The target is a putative pterin-4-alpha-carbinolamine dehydratase from Microlunatus.

Target sequence: MTRLTAAEIATGLEDLPNWTLSDDQTSISTSFELADFVAALDLVNQIGHEAEQRNHHPDIDIRWNTVTLVLSTHSAGGLTHKDLELARQINELMGLEEE

Starting binder, a minibinder and the first template: NEQKRKNLDRIYLHTSGILQMIKNFKKVFKKYGKEEDEEIIEELEEFEKLLKKTMKQLKEDPENYDPKDFEKLKRRFRRLRRKYRRFRRRLQ

A model of the two together, with the target as the first chain:
């Protein structure tokens, strides 16, 4: 699994404006605010199914109605295409993908 | 009515995603935009207000939300996303 270059990260994030690159460029993160705790848990379950299918998993933080996701490839010490692919799938789940 | 409730929950989820995306579009236009982009920033601000109002209605009074209004929201989002992508290409 090959760590992405800064140029590859910049290109990949053009279509993921709701994902923020960390200062050290090793992770990307996003947050979604839902109606309540149950809605937040439902989103996490849907993300979990996507993560298991891809064998690639985000860090997930749930605070009341707010779900925060962090993607990184720890074995590569940074970001890989797996991170970008899962971020795109999560955006699709949220209705943000173009048809 | 289980189907209706599931559809309304999906609409809420998608509206929250769109709101987050519109906030990010606005941030980028404000940081890198020029005088010619001021109209788009105003469109983004107007749409942000509509999205917040929609989320409030879906939270407080979901049974009176008309799903046809969501189709209008999606069409407006797609148009603004296209303008955003065109803007990003100008920066490159």
């Amino acid at each position: 699994m090959t760590r992405l270059t800064a140029a590859e990260i910049a290109t990949g994030l053009e279509d993921l404006p709701n994902w923020t690159l960390s200062d050290d460029q090793t992770s990307i993160s996003t947050s979604f605010e839902l109606a309540d705790f149950v809605a937040a848990l439902d989103l996490v379950n849907q993300i979990g199914h996507e993560a298991e299918q891809r064998n690639h998993h985000p860090d997930i933080d749930i605070r009341w109605n707010t779900v925060t996701l962090v993607l990184s490839t720890h074995s590569a010490g940074g970001l890989t295409h797996k991170d970008l692919e899962l971020a795109r799938q999560i955006n699709e789940l949220m209705g943000l993908e173009e048809e | 009515n289980e189907q209706k409730r599931k559809n309304l929950d999906r609409i809420y989820l998608h509206t929250s995603g769109i709101l987050q995306m519109i906030k990010n579009f606005k941030k980028v236009f404000k940081k890198y935009g020029k005088e010619e982009d001021e109209e788009i920033i105003e469109e983004l601000e107007e749409f942000e207000k509509l999205l917040k109002k929609t989320m409030k209605q879906l939270k407080e009074d979901p049974e009176n939300y008309d799903p046809k209004d969501f189709e209008k929201l999606k069409r407006r989002f797609r148009r603004l996303r296209r303008k955003y992508r065109r803007f990003r290409r100008r920066l490159q």

Every structure and every outcome described here is computed, not measured in a laboratory.

Arg85, on the binder's third helix, forms salt bridges with the target's Asp15 and Glu98 and also lies against Glu98. What happens with R85L, which puts an uncharged, greasy side chain there? The variant ranks far lower, and the template is unchanged. The model gives no reliable placement for Leu85, so its new contacts are unknown. A likely reason is that leucine offers no polar group to two acidic residues.

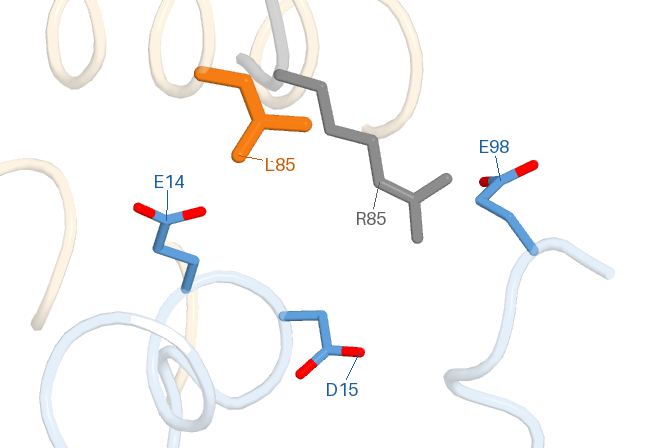
Close-up of R85L, with the old side chain in gray, the new one in orange and the target's Glu14, Asp15 and Glu98 in blue. Throughout, dashed lines are the polar contacts of just the one model drawn; the text follows the consensus of the predictions, so the two can differ.

On the first helix, His14 hydrogen-bonds through its side chain to the backbone of the target's Leu93 and rests on Met94 and Gly95. Gly17 only grazes Phe32, Met94 and Leu96. How does the double variant H14L, G17A compare? Predicted binding is weaker, so neither mutation is kept. Neither new side chain is placed with confidence. Leucine cannot replace histidine's side-chain hydrogen bond, which may explain part of the drop, but the two mutations are not separated.

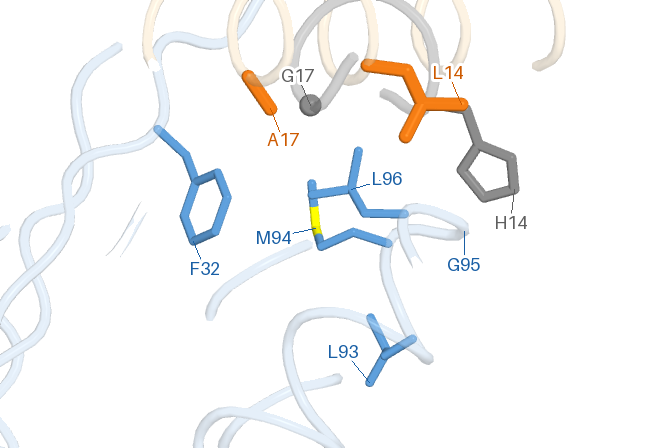
Close-up of H14L and G17A, with the target's Phe32, Leu93, Met94, Gly95 and Leu96.

His14 is still in the template, with the same contacts. Met21, further along that helix, nestles among the target's Pro17, Asn18 and Leu96. Does the pair H14S, M21L do better or worse than the template? It ranks lower, and the template stays. The new contacts cannot be read with any certainty. Serine is polar but much smaller than histidine, so lost reach is a plausible cause; the share due to M21L is unknown.

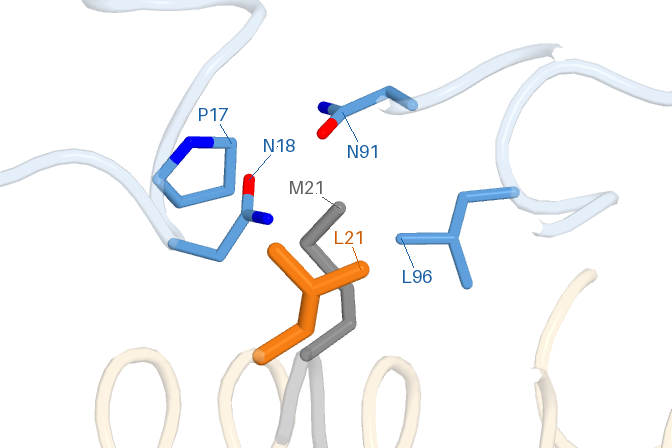
Close-up of M21L, with the target's Pro17, Asn18, Asn91 and Leu96.

Tyr12, near the start of the first helix, lies against the target's Leu34 and Ala35. Y12R swaps its aromatic ring for a long, charged chain. Is that a gain or a loss? Computed binding goes up by a large margin, and Y12R becomes part of the template. Arg12 itself settles into no lasting contact with the target. Instead, the binder's Ser16 now touches Leu34 and its Met55 touches Ala35. Perhaps removing the bulky ring lets these neighbors sit closer, though the contacts alone don't prove it.

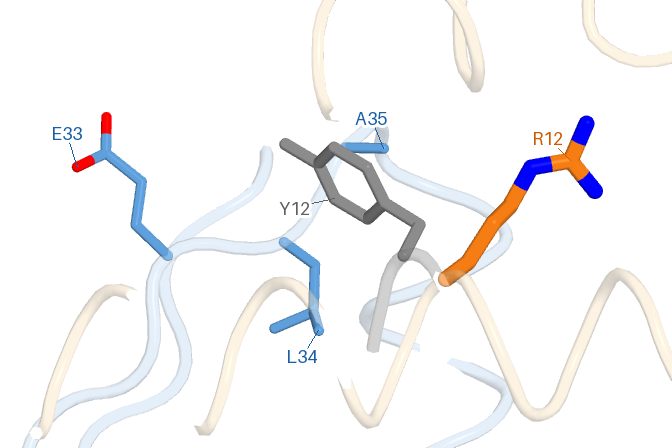
Close-up of Y12R, with the target's Glu33, Leu34 and Ala35.

In the new template, Leu13 touches the target's Leu43. Ser16 hydrogen-bonds through its side chain to the backbone of Glu33 and also meets Leu34. What does the double variant L13M, S16A do? It ranks higher, and both mutations are carried forward. Met13 now reaches Asp42, Leu43, Gln46 and Met94, while Ala16 keeps Leu34 but gives up the hydrogen bond. The binder's Asn24 also gains contact with Asn18. Methionine's longer, flexible chain probably accounts for the wider reach, but the gain belongs to the pair.

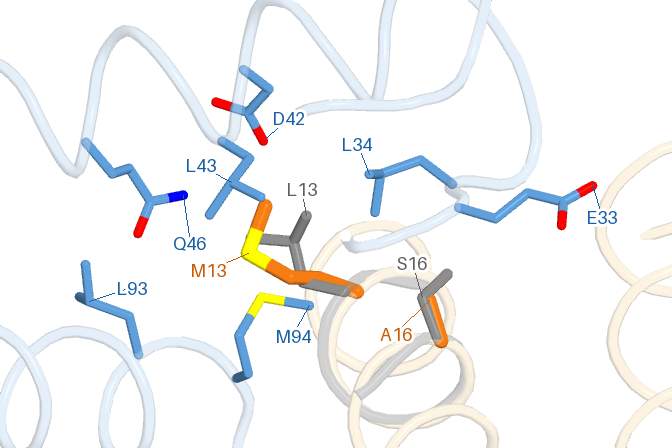
Close-up of L13M and S16A, with the target's Glu33, Leu34, Asp42, Leu43, Gln46, Leu93 and Met94.

Arg12 now forms a salt bridge with the target's Asp36, and His14 keeps its hydrogen bond to Leu93 and its contacts with Met94 and Gly95. What should one expect of R12W, H14G, which adds a large ring at one position and removes a side chain at the other? The variant ranks far lower, and the template stands. Neither replacement has a dependable pose. Glycine has no side chain to make histidine's contacts, which may be part of the cause, but the two effects cannot be told apart.

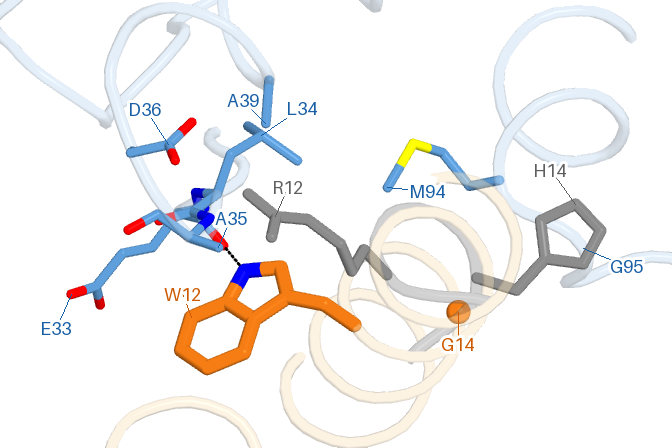
Close-up of R12W and H14G, with the target's Glu33, Leu34, Ala35, Asp36, Ala39, Met94 and Gly95.

Phe25, toward the end of the first helix, makes only slight contact with the target's Pro17. Does it matter if F25I replaces its ring with a smaller, branched chain? Predicted binding is far weaker, and Phe25 is retained. Ile25 does touch Pro17, and the binder's Asn24 and Arg81 gain hydrogen bonds to the backbones of Asn18 and Asp15. Met13, however, loses Asp42, and Gln20 trades its contacts with Asn18 for one with Ser31. The loss of aromatic surface may matter, but these mixed changes don't explain so large a fall.

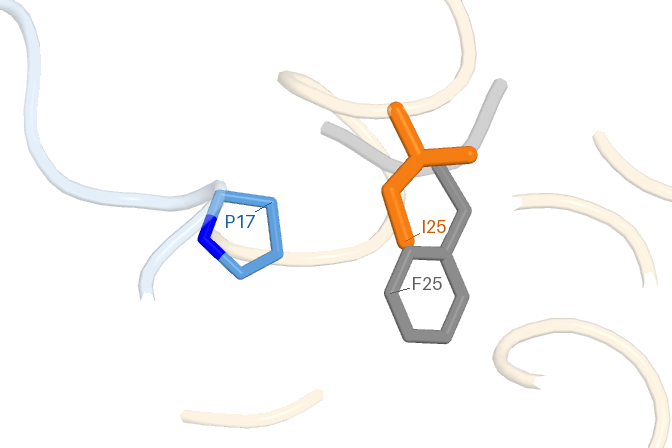
Close-up of F25I, with the target's Pro17.

Glu48 and Leu58 both sit on the second helix, and neither has a lasting contact with the target. What difference does the double variant E48I, L58I make? Almost none: it ranks level with the template, which is kept. The new isoleucines don't reach the target either. Elsewhere, Arg78 gains a salt bridge with the target's Glu99 and Asn24 loses Asn18. Distance from the interface is the simplest explanation for the flat result.

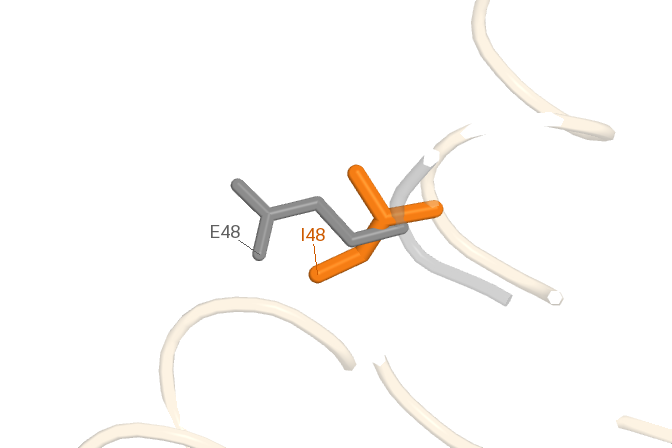
Close-up of E48I and L58I, with no target residue near enough to be drawn.

Lys59, also on the second helix, just brushes the target's Ala35. K59D turns its positive charge into a negative one. Can a residue with so little contact affect the ranking? It can: the variant ranks far lower, and Lys59 stays. The pose of Asp59 is too uncertain to interpret. One possible reason is charge, since the target's acidic Asp36 is next in sequence to Ala35 and would tend to repel another acid.

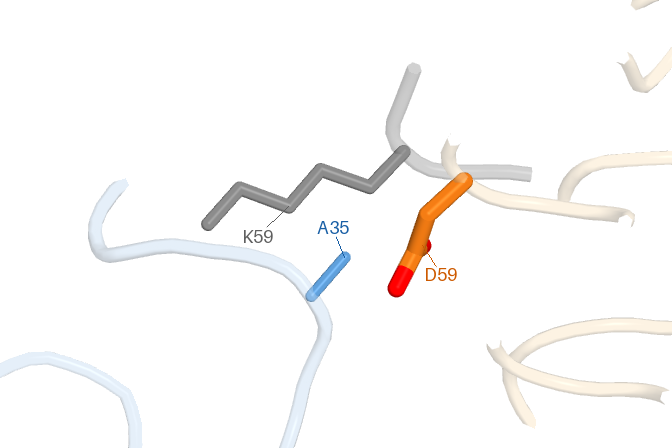
Close-up of K59D, with the target's Ala35.

Asn7, early in the first helix, has no settled contact with the target, while Arg12 has its salt bridge with Asp36. If N7L, R12I makes both positions greasy, does predicted binding suffer? It holds steady, and the template remains as it was. Leu7 stays clear of the target, and Ile12 lightly touches Ala35 and Ala39. Arg81 gains a hydrogen bond to the backbone of Glu97. The salt bridge therefore seems dispensable, perhaps because Ile12 suits the nearby alanines, although N7L could be masking a cost.

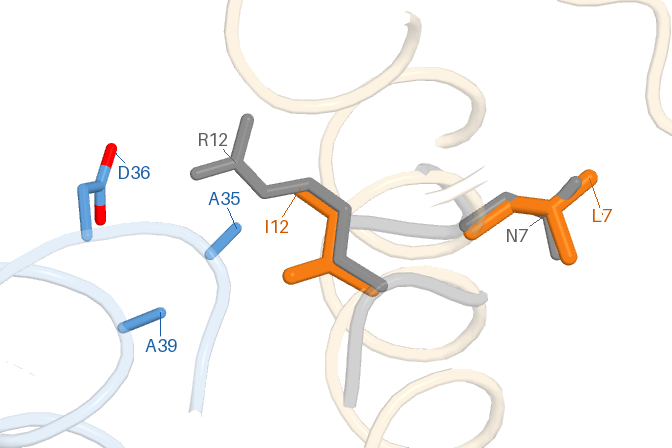
Close-up of R12I and N7L, with the target's Ala35, Asp36 and Ala39.

Met13 spans the target's Asp42, Leu43, Gln46 and Met94, and Lys59 still brushes Ala35. What becomes of the design with M13S, K59F? Computed binding goes down sharply, so both original residues stay. Ser13 keeps only Met94, whereas Phe59 gains contact with Ala35 and Asp36. Serine is probably too short to cover what methionine covers. The added contacts of Phe59 evidently don't make up for the loss, and its own effect is not isolated.

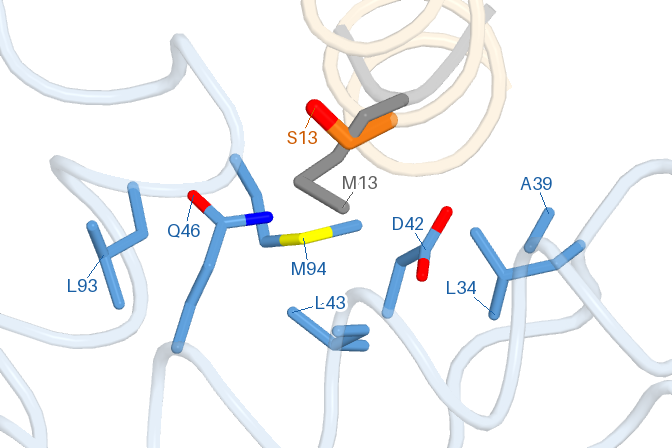
Close-up of M13S, with the target's Leu34, Ala39, Asp42, Leu43, Gln46, Leu93 and Met94.

Arg12 pairs with the target's Asp36, and Arg88, on the third helix, only skims Glu14. Where does the variant R12W, R88N rank? Far lower, and the template is unchanged. Trp12 lies against Leu34 and Ala35, just as the original Tyr12 did, and Asn88 still skims Glu14. Arg85 gains a salt bridge with Asp15, but Met13 loses Asp42, and both Ala16 and Met55 lose Leu34. The large ring may be crowding out its neighbors, though R88N could also contribute.

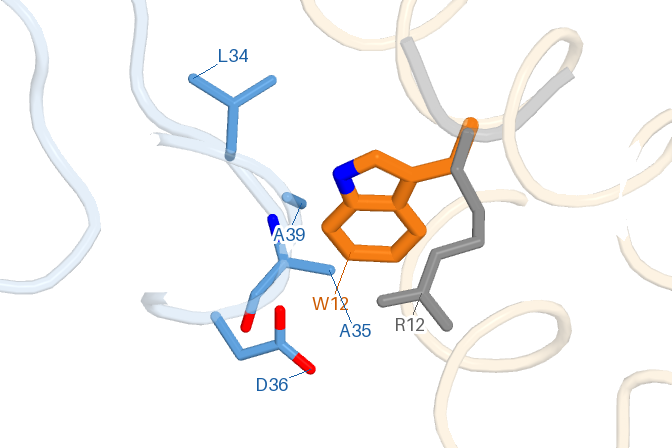
Close-up of R12W, with the target's Leu34, Ala35, Asp36 and Ala39.

Met13 still covers Asp42, Leu43, Gln46 and Met94, and Ala16 rests on the target's Leu34. Could two long, positive side chains, M13R and A16R, serve as well? In this prediction they don't: the variant ranks far lower and is not kept. Neither arginine has a trustworthy pose. Charged side chains are likely a poor match for surroundings that include Leu34, Leu43 and Met94, although the pair doesn't show which mutation costs more.

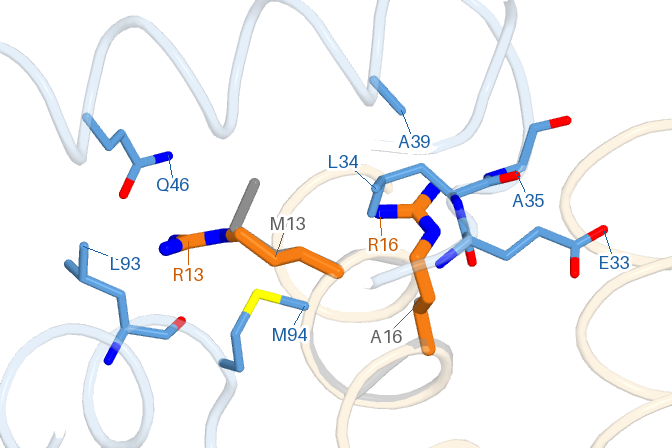
Close-up of M13R and A16R, laid onto the earlier design's pose, with the target's Glu33, Leu34, Ala35, Ala39, Gln46, Leu93 and Met94.

Gln20, midway along the first helix, hydrogen-bonds to the target's Asn18 and Thr30 and to the backbone of Ser31, and also touches Phe32. Ile18 only skims Leu96. How does I18F, Q20Y, with two aromatic rings, fare? Predicted binding is far weaker, and the template stays. Phe18 makes fuller contact with Leu96, and Tyr20 lies against Asn18, Ser31 and Phe32, but all of Gln20's hydrogen bonds are gone. Their loss is a reasonable suspect, with the contribution of I18F unresolved.

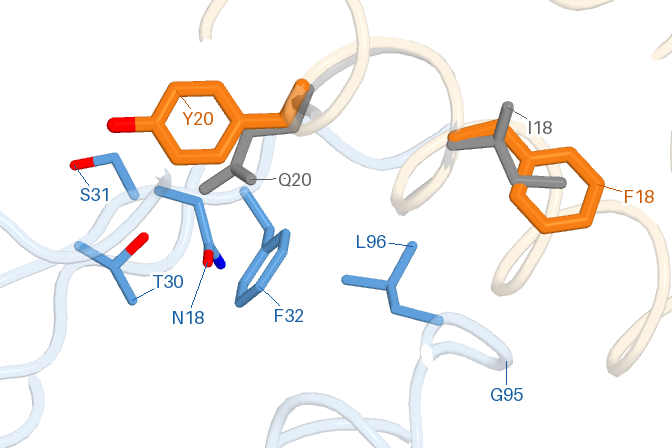
Close-up of Q20Y and I18F, with the target's Asn18, Thr30, Ser31, Phe32, Gly95 and Leu96.

Ala16 touches the target's Leu34, while Arg85, in the current template, has no lasting contact. What does A16M, R85N do to the ranking? It drops a long way, and neither mutation is adopted. The model cannot settle where Met16 or Asn85 goes. Methionine is much larger than alanine, so a lack of room near Leu34 is possible, but the result cannot be assigned to either position.

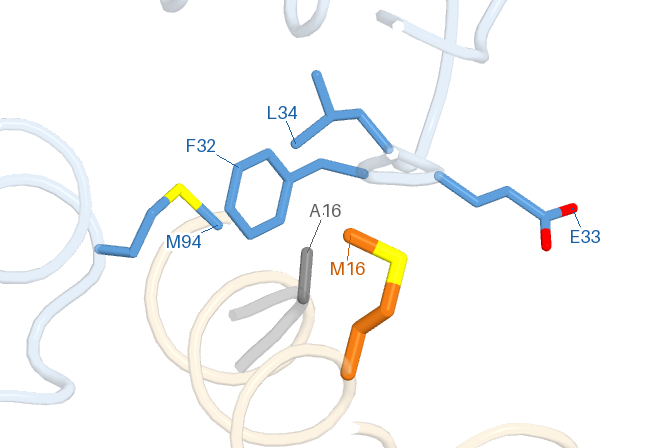
Close-up of A16M, with the target's Phe32, Glu33, Leu34 and Met94.

Tyr84, on the third helix, lies against the target's Pro17. Y84F removes only its hydroxyl group. Is that group needed? Apparently not: the variant ranks about the same, and the template keeps Tyr84. Phe84 still covers Pro17, while Arg81 gains a hydrogen bond to the backbone of Glu97 and contact with Glu98. The aromatic ring, present in both versions, is probably what counts here.

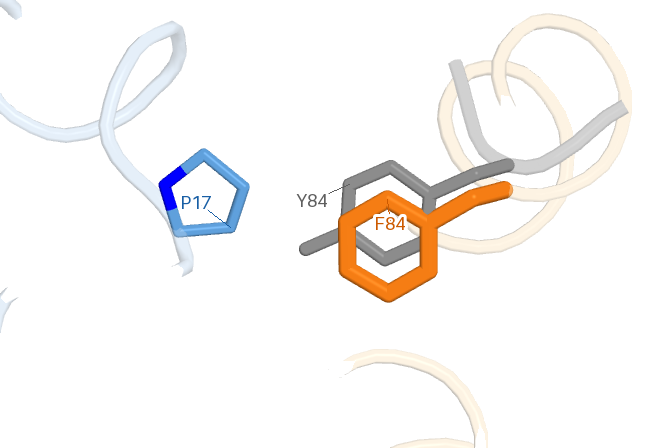
Close-up of Y84F, with the target's Pro17.

Arg12 has its salt bridge with the target's Asp36, and Arg85 has no lasting contact. What follows from R12Q, R85Y, which removes both positive charges? The variant ranks higher, and both mutations enter the template. Gln12 hydrogen-bonds through its side chain to the backbone of Ala35 and rests on that residue, while Tyr85 lies against Asp15. Both new side chains are polar without being charged, which may suit these spots, but the credit is shared.

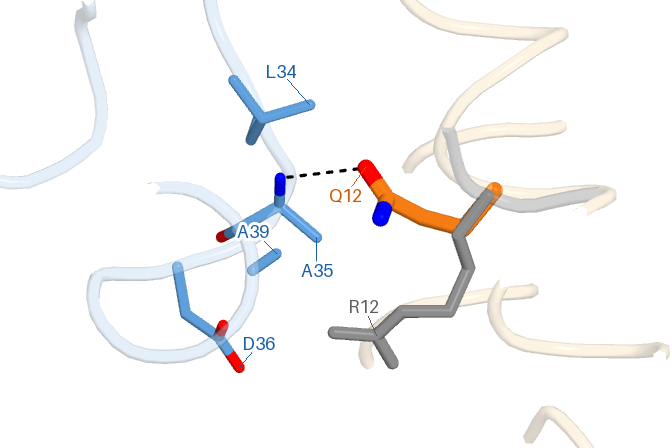
Close-up of R12Q, with the target's Leu34, Ala35, Asp36 and Ala39.

This last template is the best design overall, and it ranks far higher than the starting binder. It differs from it by Y12Q, L13M, S16A and R85Y.

Final design: NEQKRKNLDRIQMHTAGILQMIKNFKKVFKKYGKEEDEEIIEELEEFEKLLKKTMKQLKEDPENYDPKDFEKLKRRFRRLRRKYYRFRRRLQ

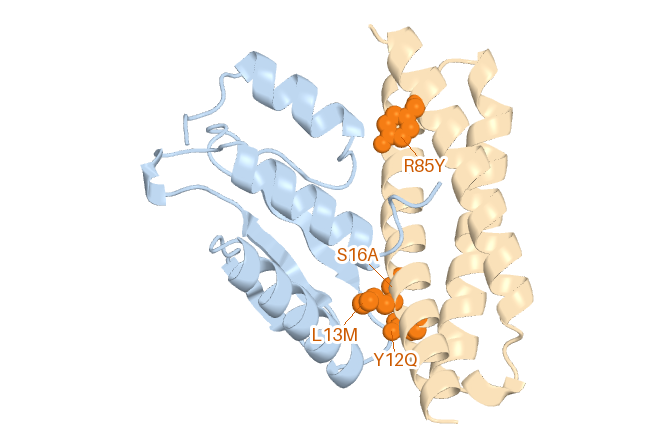
The whole final complex, with the target in pale blue, the binder in pale orange and the side chains that differ from the start as orange spheres.

What, then, do the predictions favor in a binder for this target? Most of the interface is carried by the first helix. Position 12, beside Leu34 and Ala35, does best without a large aromatic ring: replacing tyrosine with arginine helps on its own, both variants with tryptophan rank far lower, and glutamine appears in the best design. Position 13 favors a long, flexible, uncharged side chain such as methionine, which reaches Leu43, Gln46 and Met94; serine and arginine both coincide with large drops, though always alongside another mutation. Position 14 favors histidine, since every variant without it ranks lower, again always in pairs. Position 16 seems to want something small, such as alanine, against Leu34. At position 20, glutamine's hydrogen bonds to Asn18, Thr30 and Ser31 look worth keeping.

Around Pro17, aromatic residues suit positions 25 and 84. Phe25 is sensitive even to isoleucine, whereas position 84 accepts either tyrosine or phenylalanine. Met21 also touches Pro17, but its only replacement was tested together with a change at His14.

The second helix contributes Met55, which touches Leu34 and Ala35, and Lys59, where a negative charge is best avoided. On the third helix, Phe77 meets Leu96, while Lys74, Arg78 and Arg81 face the acidic tail around Glu98 and Glu99; none of these four, nor Met55, was varied, so their importance is only inferred. Position 85, near Asp15, accepts tyrosine in the best design, while leucine there is strongly disfavored.

The main things to avoid are bulky rings at position 12, large or charged side chains at position 16, and swaps that give up hydrogen bonds for greasy contact. Changes far from the target, as at positions 48 and 58, appear to matter little.